Student: What is the starting design, and how does it sit on its target?

The target is a DNA replication complex GINS family protein from a Nitrososphaerales archaeon: MNESILNRIYALMELESRSDKLAKMPKNFYRDVAICMKKILNGANQNEKNIVSNLALEERGMIEKLIDRLIELRMRKASQLNDTENLTPEERYIMEPLSQLDRRRKRVGWAIKSGQPSRLDAIYDELASRLTMVRFLQPAPPIMGIDLRKYGPFEKEDIAIIPSENAKPLIKQNVVSEVWLDECNL

The starting design is a 63-residue minibinder: MSEMFEIALESEARELIADAIEHADRLIEIYEQYLDSDDPNAEQYRENIRQLREARDRLEARL

Co-folded model of the target and the binder:
């Protein structure tokens, strides 16, 4: 195990516990943990009973738990204190939908309060134009999209891009699953 | 900021520290299992245990 990364983990835990504000993160901290986890997982695949294998098994579980809790704590501080100065790029990625939520709430509220239904019509058009990439978990008959286009029919394991508003109920019903762009490389 | 918010943050911070202590204790237990072997790295394991206990003690002081 790299002694330097272990010391950095403990130093960060100590710093984060001392303040109700976000602690300053070491450069590349989350990336360095991921690199360490990659090495730990490679050790667990060695099929040997020794100290390296025992360390890998224990460290995997504990690091997973610690990282989950660290992210939860830091995101709560960022959200509830409006403290964004010390967010990492990974954390900014996590927080971005919350910023969009607030802006969208204000956009809808303004359209209503200002008596401008045409601004609501623009929002309806945006919803109809949003697309989601899905994998079909079972065959599906043709569907009429909210954009008034036909989609399908589909077979099991088909990948398709369909309106997001049509995808939502299908995901909830387990007819499709959403796929990320990086999952499409086979 | 509300008193309930500050209490919630302190609870989260204490749980984070407790998890870090548990991690250090589990690593110490693993190294200790190999001290009774004729392992040529036993001195390194003792040094690792010492460093882990030092880190653990600093974390415990934050509780």
């Amino acid at each position: 195990m790299n002694e330097s990364i272990l010391n950095r983990i403990y130093a960060l835990m100590e710093l984060e516990s001392r303040s109700d504000k976000l602690a300053k993160m070491p450069k590349n901290f989350y990336r360095d943990v991921a690199i360490c986890m990659k090495k730990i997982l490679n050790g667990a695949n060695q099929n040997e009973k020794n100290i390296v294998s025992n360390l890998a098994l224990e460290e995997r579980g504990m690091i997973e738990k610690l990282i989950d809790r660290l992210i939860e704590l830091r995101m709560r501080k960022a959200s509830q204190l409006n403290d964004t100065e010390n967010l990492t790029p990974e954390e900014r990625y996590i927080m971005e939908p919350l910023s969009q939520l607030d802006r969208r709430r204000k956009r809808v509220g303004w359209a209503i309060k200002s008596g401008q239904p045409s601004r609501l019509d623009a929002i309806y058009d945006e919803l109809a134009s949003r697309l989601t990439m899905v994998r079909f978990l079972q065959p599906a008959p043709p569907i009429m999209g909210i954009d008034l286009r036909k989609y399908g029919p589909f077979e099991k394991e088909d990948i398709a891009i369909i309106p997001s508003e049509n995808a939502k109920p299908l995901i909830k019903q387990n007819v499709v699953s959403e796929v990320w762009l990086d999952e499409c490389n086979l | 900021m509300s008193e309930m918010f500050e209490i919630a943050l302190e609870s989260e911070a204490r749980e984070l520290i407790a998890d870090a202590i548990e991690h250090a204790d589990r690593l110490i237990e693993i190294y200790e299992q190999y001290l009774d072997s004729d392992d040529p790295n036993a001195e390194q394991y003792r040094e690792n245990i010492r460093q882990l206990r030092e880190a653990r003690d600093r974390l415990e002081a934050r509780l």

Tutor: It has three helices, and the second makes most of the contacts. Along that helix, Glu15, Asp19 and Glu22 pair with the target's Lys65 and Arg69, Leu16 and His23 meet the surface around the target's Tyr10, Met13 and Met62, and Ile30, Tyr31 and Tyr34 reach the target's Asn50 to Leu55 stretch. All structures and binding outcomes here are computed predictions, not measurements. Each design is compared with the best so far, called the reference.

Student: What does R26N do?

Tutor: It scores above the start and becomes the reference. In helix 2, Arg26 forms a salt bridge with the target's Glu58, whereas Asn26 makes a hydrogen bond. The binder's His23 also gains a hydrogen bond to Glu58, so neutral donors seem able to satisfy that carboxylate.

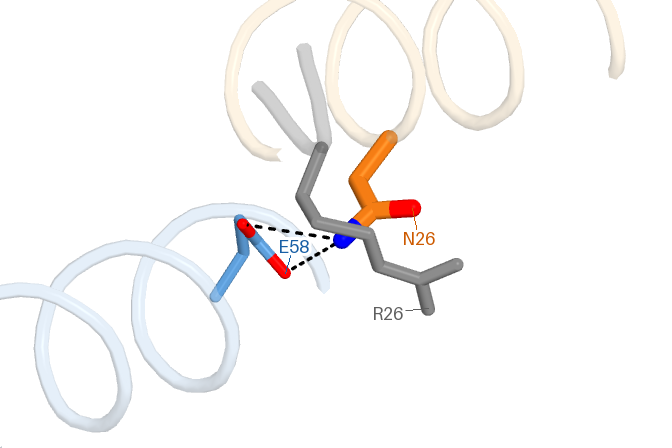
R26N beside the target's Glu58, with the old side chain gray, the new one orange and target residues blue. Throughout, dashed lines are the polar contacts of just the one model drawn; the text counts only contacts that most of the models share.

Student: And Y34V?

Tutor: This design is expected to be a much weaker binder. Tyr34, in helix 2, lies against the target's Asn50 and Ile51 and hydrogen bonds to Asn54 and the Ile51 backbone. With valine, no reliable placement emerges, plausibly because it lacks both the reach and the hydroxyl.

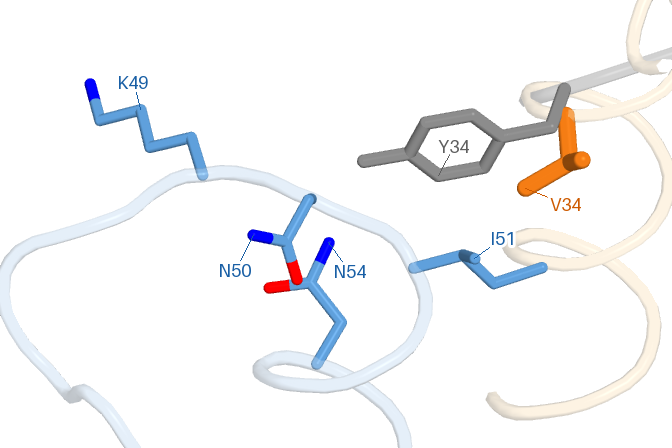
Y34V laid onto the earlier pose, near the target's Lys49, Asn50, Ile51 and Asn54.

Student: How about L9A+E12F+E22Q+R62I?

Tutor: It scores below the reference. The binder docks differently, and Glu22 and Arg62 give up their salt bridges to the target's Lys65 and Glu14. Ala9 and Phe12 now meet the target's Arg69, and Ile62 meets its Leu6, Asn7 and Tyr10. These contacts apparently fail to compensate, though no single edit can be blamed.

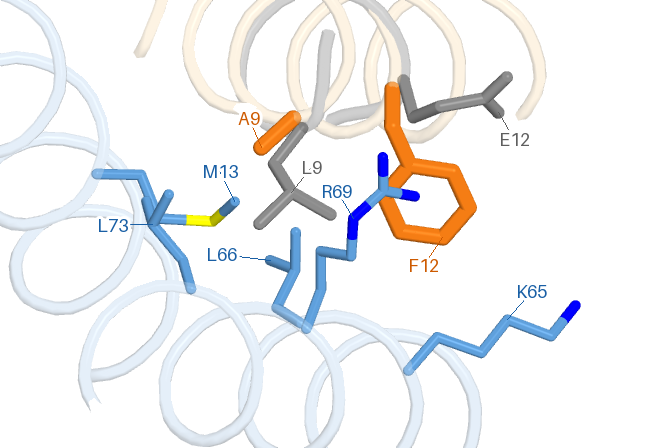
L9A and E12F, with the old binder laid onto the new pose, near the target's Met13, Lys65 and Arg69.

Student: What happens with Y45F?

Tutor: The design falls far below the reference. Tyr45, in helix 3, rests on the target's Ile51, and with phenylalanine the docking becomes uncertain. Only a hydroxyl is removed, and it has no hydrogen bond to the target, so the contacts don't explain the drop.

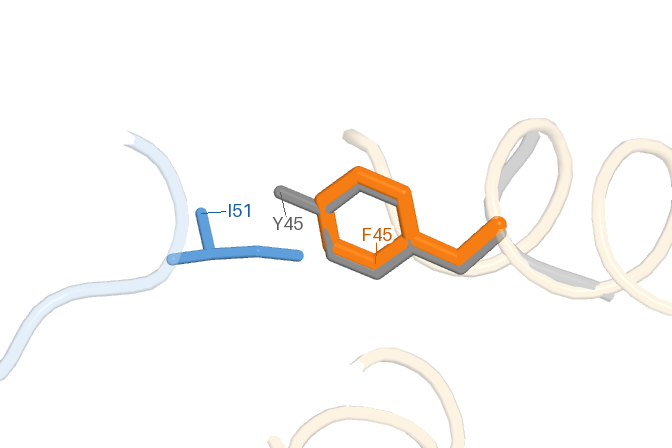
Y45F laid onto the earlier pose, beside the target's Ile51.

Student: And E12Y+H23K+Y34I+R62K?

Tutor: A much weaker binder is expected, with no dependable pose. His23 normally nestles among the target's Leu6, Tyr10 and Met62 while bonding to Glu58, and a flexible, charged lysine may suit that partly nonpolar spot poorly. But Tyr34 is also gone, which could be enough by itself.

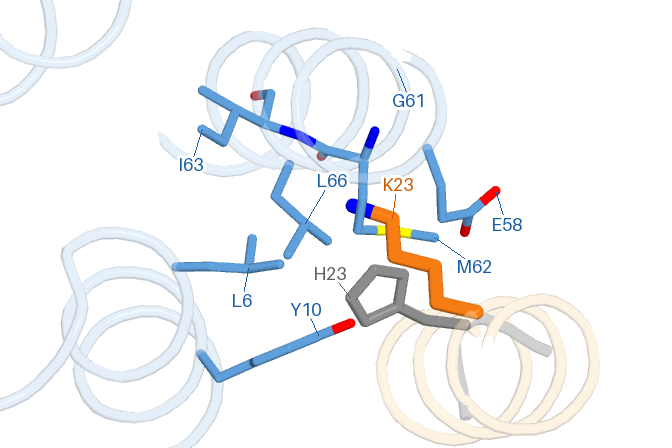
H23K laid onto the earlier pose, among the target's Leu6, Tyr10, Glu58 and Met62.

Student: What about D19A?

Tutor: It scores level with the reference, which stays. Asp19 forms salt bridges with the target's Lys65 and Arg69, while alanine only grazes Tyr10, Met62 and Arg69 there. Exposed charge pairs compete with water and often add little, and neighboring binder acids may cover the loss.

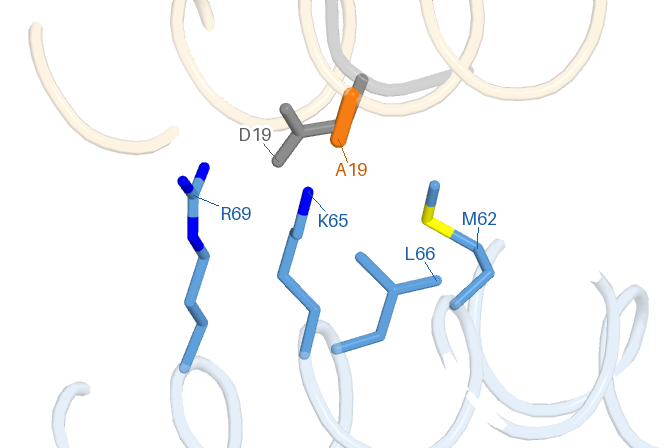
D19A near the target's Met62, Lys65, Leu66 and Arg69.

Student: How does I30E fare?

Tutor: It scores far below the reference. Ile30 sits against the target's Asn54 and Leu55, and the glutamate version finds no convincing position. A likely reason is that it replaces nonpolar contact with a negative charge close to the target's Glu58.

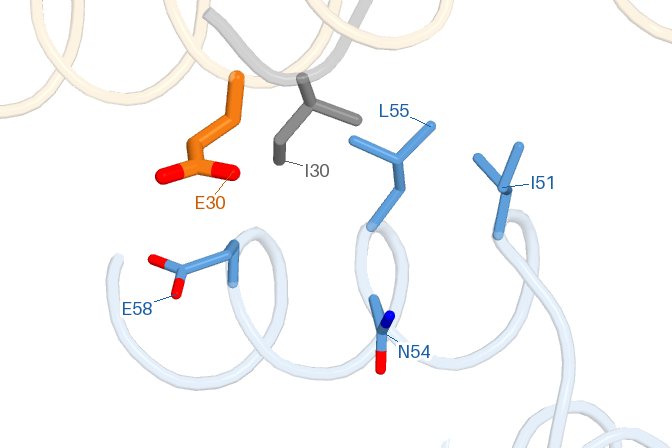
I30E near the target's Ile51, Asn54, Leu55 and Glu58.

Student: And F5Y+E12D+I17T+Y34L?

Tutor: This one is expected to be a far weaker binder, and its placement is unresolved. In the reference, Phe5 touches the target's Gln80, while Glu12 and Ile17 hardly engage. Leucine cannot make Tyr34's hydrogen bonds, so that edit is the natural suspect, although it isn't isolated.

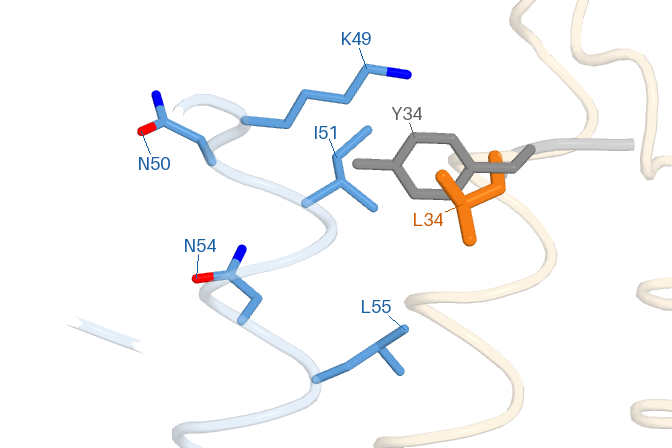
Y34L near the target's Asn50, Ile51, Asn54 and Leu55.

Student: What comes of L9A+L16I+Y34H+Q51N?

Tutor: It lands far below the reference, without a trustworthy pose. The binder's Leu9 and Gln51 have little or no target contact to lose, but Leu16 lies on the target's Met13 and Glu14. Isoleucine changes that shape, and histidine is shorter than Tyr34, so either edit could contribute.

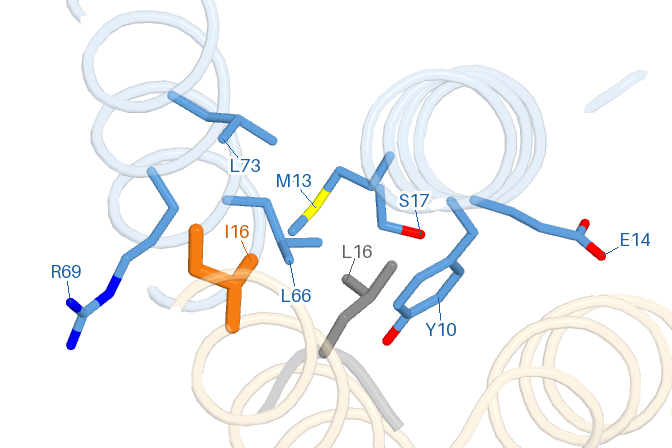
L16I near the target's Tyr10, Met13, Glu14 and Ser17.

Student: And L16V+I17D+H23N+Y34T?

Tutor: Again a much weaker binder is expected, with no settled docking. Leu16, His23 and Tyr34 all shrink, and Ile17, which skims the target's Arg18, becomes charged. Thinning helix 2 along its length probably removes too much contact, but the effects can't be separated.

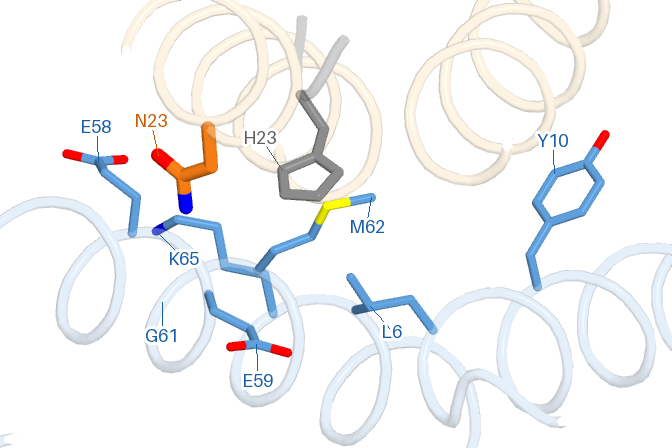
H23N near the target's Leu6, Tyr10, Glu58 and Met62.

Student: What does Y34M give?

Tutor: It scores below the reference. Methionine reaches the target's Ile51 and Leu55 but makes none of tyrosine's hydrogen bonds. The pose shifts, and the binder's Glu22 loses its salt bridge to the target's Lys65. Together with valine, this suggests that a long nonpolar side chain does only part of tyrosine's job.

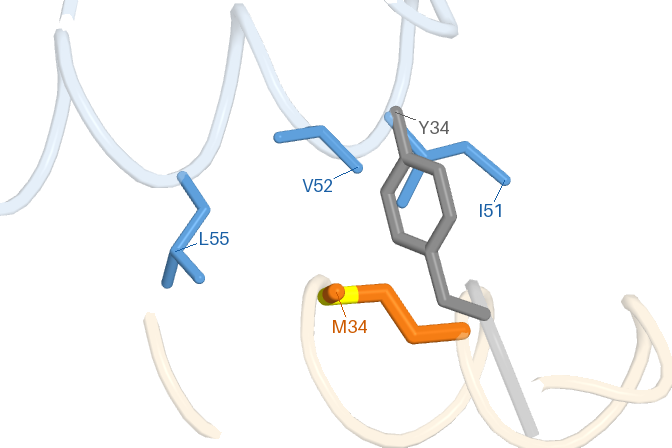
Y34M, with the old binder laid onto the new pose, near the target's Ile51, Val52 and Leu55.

Student: And A13D?

Tutor: It is expected to be a much stronger binder and becomes the reference. Ala13, in the loop before helix 2, only brushes the target's Ser17, whereas aspartate makes firm contact. The pose shifts: the binder's Glu3 and Met4 meet the target's Asn7 and Leu6, though that Glu3 also approaches the target's own Glu3. The binder's Phe5 leaves the target's Gln80, and its Arg62 loses the salt bridge to Glu14. The gain may owe as much to this reseating as to the serine contact.

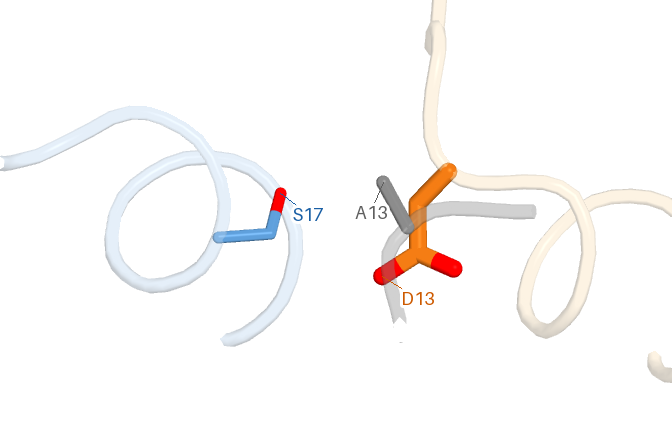
A13D beside the target's Ser17.

Student: What about E3R+N26R+L27I+E43P?

Tutor: This design scores above the reference and takes its place. The binder's Arg3 turns a like-charge encounter with the target's Glu3 into a salt bridge, still touching Asn7. Arg26 restores the salt bridge to the target's Glu58, Ile27 makes only light contact, and Pro43 has no steady contact. Relieving the repulsion is an appealing explanation, but the credit belongs to the set.

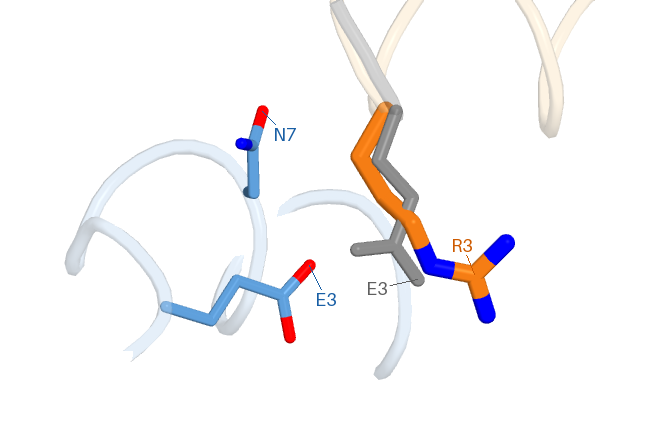
E3R beside the target's Glu3 and Asn7.

Student: And R3S+L16I+E22Q+Y31F?

Tutor: A weaker binder is expected. Ser3 loses the salt bridge to the target's Glu3, and Gln22 holds the target's Lys65 by a hydrogen bond instead of a charge pair. Ile16 and Phe31 keep their predecessors' contacts, which points toward the lost charges without proving it.

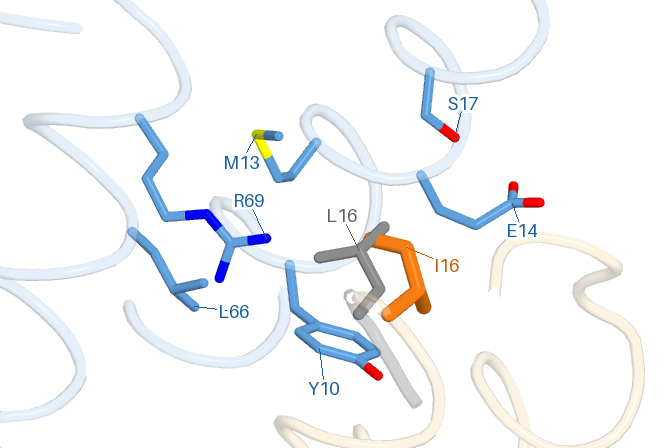
L16I near the target's Tyr10, Met13, Glu14 and Arg69.

Student: How does Y45L do?

Tutor: It scores about the same, so the reference is unchanged. Leucine has just a glancing contact with the target's Ile51. The binder's Ile27 gains contact with the target's Leu55, while Tyr34 loses its bond to the Ile51 backbone. Tyrosine at 45 thus seems dispensable in this design, leaving the earlier phenylalanine result unexplained.

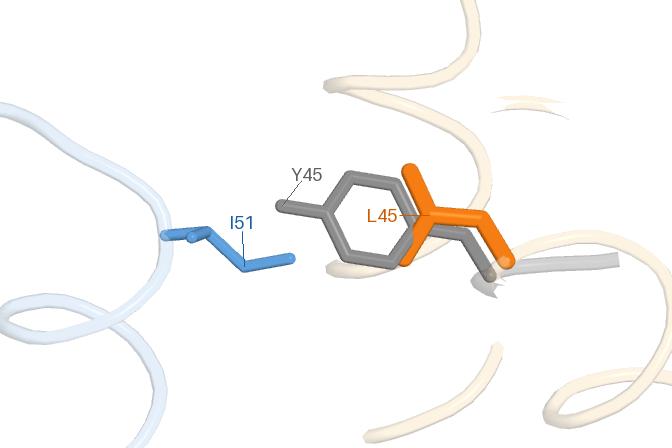
Y45L beside the target's Ile51.

Student: And E15K+A20L+E22K+Y31W?

Tutor: It scores far below the reference. Reversing the charges of Glu15 and Glu22 removes their salt bridges to the target's Arg69 and Lys65. The binder docks differently: Leu20 meets the target's Tyr10 and Met13, and Trp31 leaves Ile51 and Leu55 for the target's Ser4, Leu6, Asn7 and Glu59. Charge repulsion, added bulk or both could be responsible.

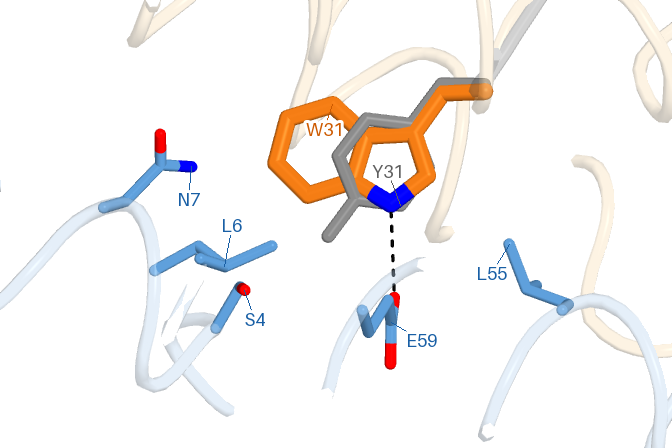
Y31W, with the old binder laid onto the new pose, near the target's Ser4, Leu6, Asn7, Leu55 and Glu59.

Student: What does R26S do?

Tutor: The predicted binding is essentially unchanged, and the reference stays. Serine still touches the target's Glu58 but forms no salt bridge. Given the asparagine result too, position 26 doesn't appear to need a positive charge.

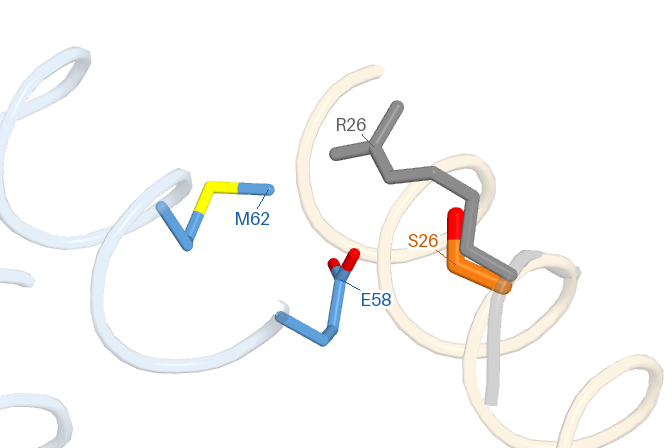
R26S near the target's Glu58 and Met62.

Student: And I7F?

Tutor: It is expected to be a weaker binder. Ile7, in helix 1, fits against the target's Tyr10, Ala11 and Glu14, while phenylalanine trades Glu14 for Asn7. The binder's Met4, Ser11 and Asp13 also lose contacts with the target's Met62, Glu14 and Ser17, respectively. The larger ring probably nudges this region out of place.

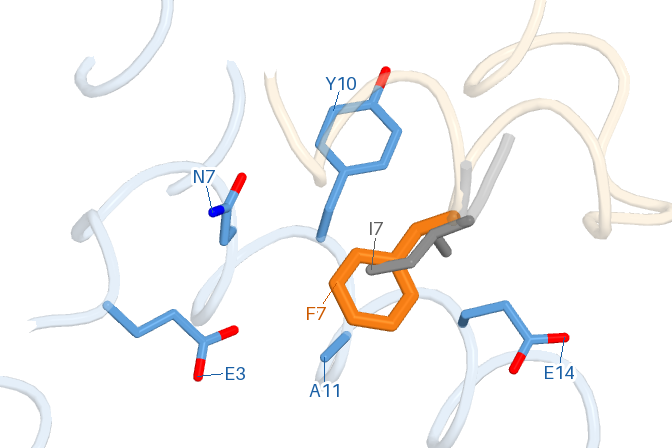
I7F near the target's Asn7, Tyr10, Ala11 and Glu14.

Student: Which design is best overall?

Tutor: The one carrying E3R+A13D+L27I+E43P, with position 26 back at arginine. It scores far above the start and has a confidently predicted interface, in which Asp13 hydrogen bonds to the target's Ser17.

Its sequence is: MSRMFEIALESEDRELIADAIEHADRIIEIYEQYLDSDDPNAPQYRENIRQLREARDRLEARL

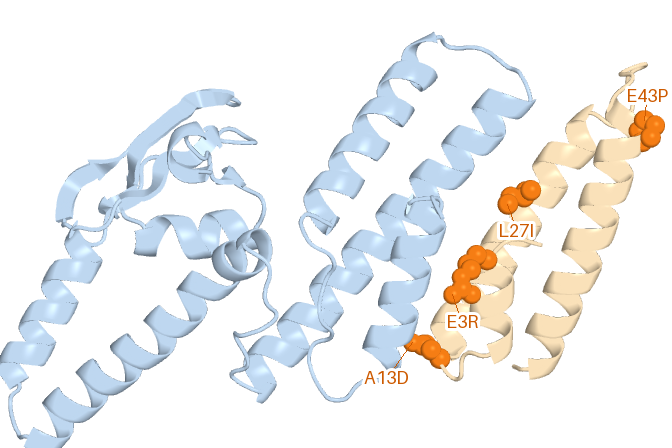
The whole final complex, with the target pale blue, the binder pale orange and side chains that differ from the start as orange spheres.

Student: So what does this target want from a binder?

Tutor: The predictions favor Tyr34 and Ile30 against the target's Asn50 to Leu55 stretch, the first supplying a ring and hydrogen bonds, the second nonpolar contact. They favor Asp13 beside the target's Ser17, and isoleucine over phenylalanine at binder position 7, by the target's Tyr10 and Ala11.

Less certainly, because these edits come in groups, they favor Arg3 opposite the target's Glu3, and Glu15 and Glu22 opposite its Arg69 and Lys65. Leu16, His23 and Tyr31 also carry modelled contacts, though none is tested alone. Salt bridges are not all equal: those from the binder's Asp19 and Arg26 can each go at no clear predicted cost.

The predictions argue against replacing Tyr34, putting an acid at position 30 or enlarging position 7 to phenylalanine. They also suggest caution with lysines facing the target's basic patch, and with phenylalanine at position 45, even though leucine is tolerated there.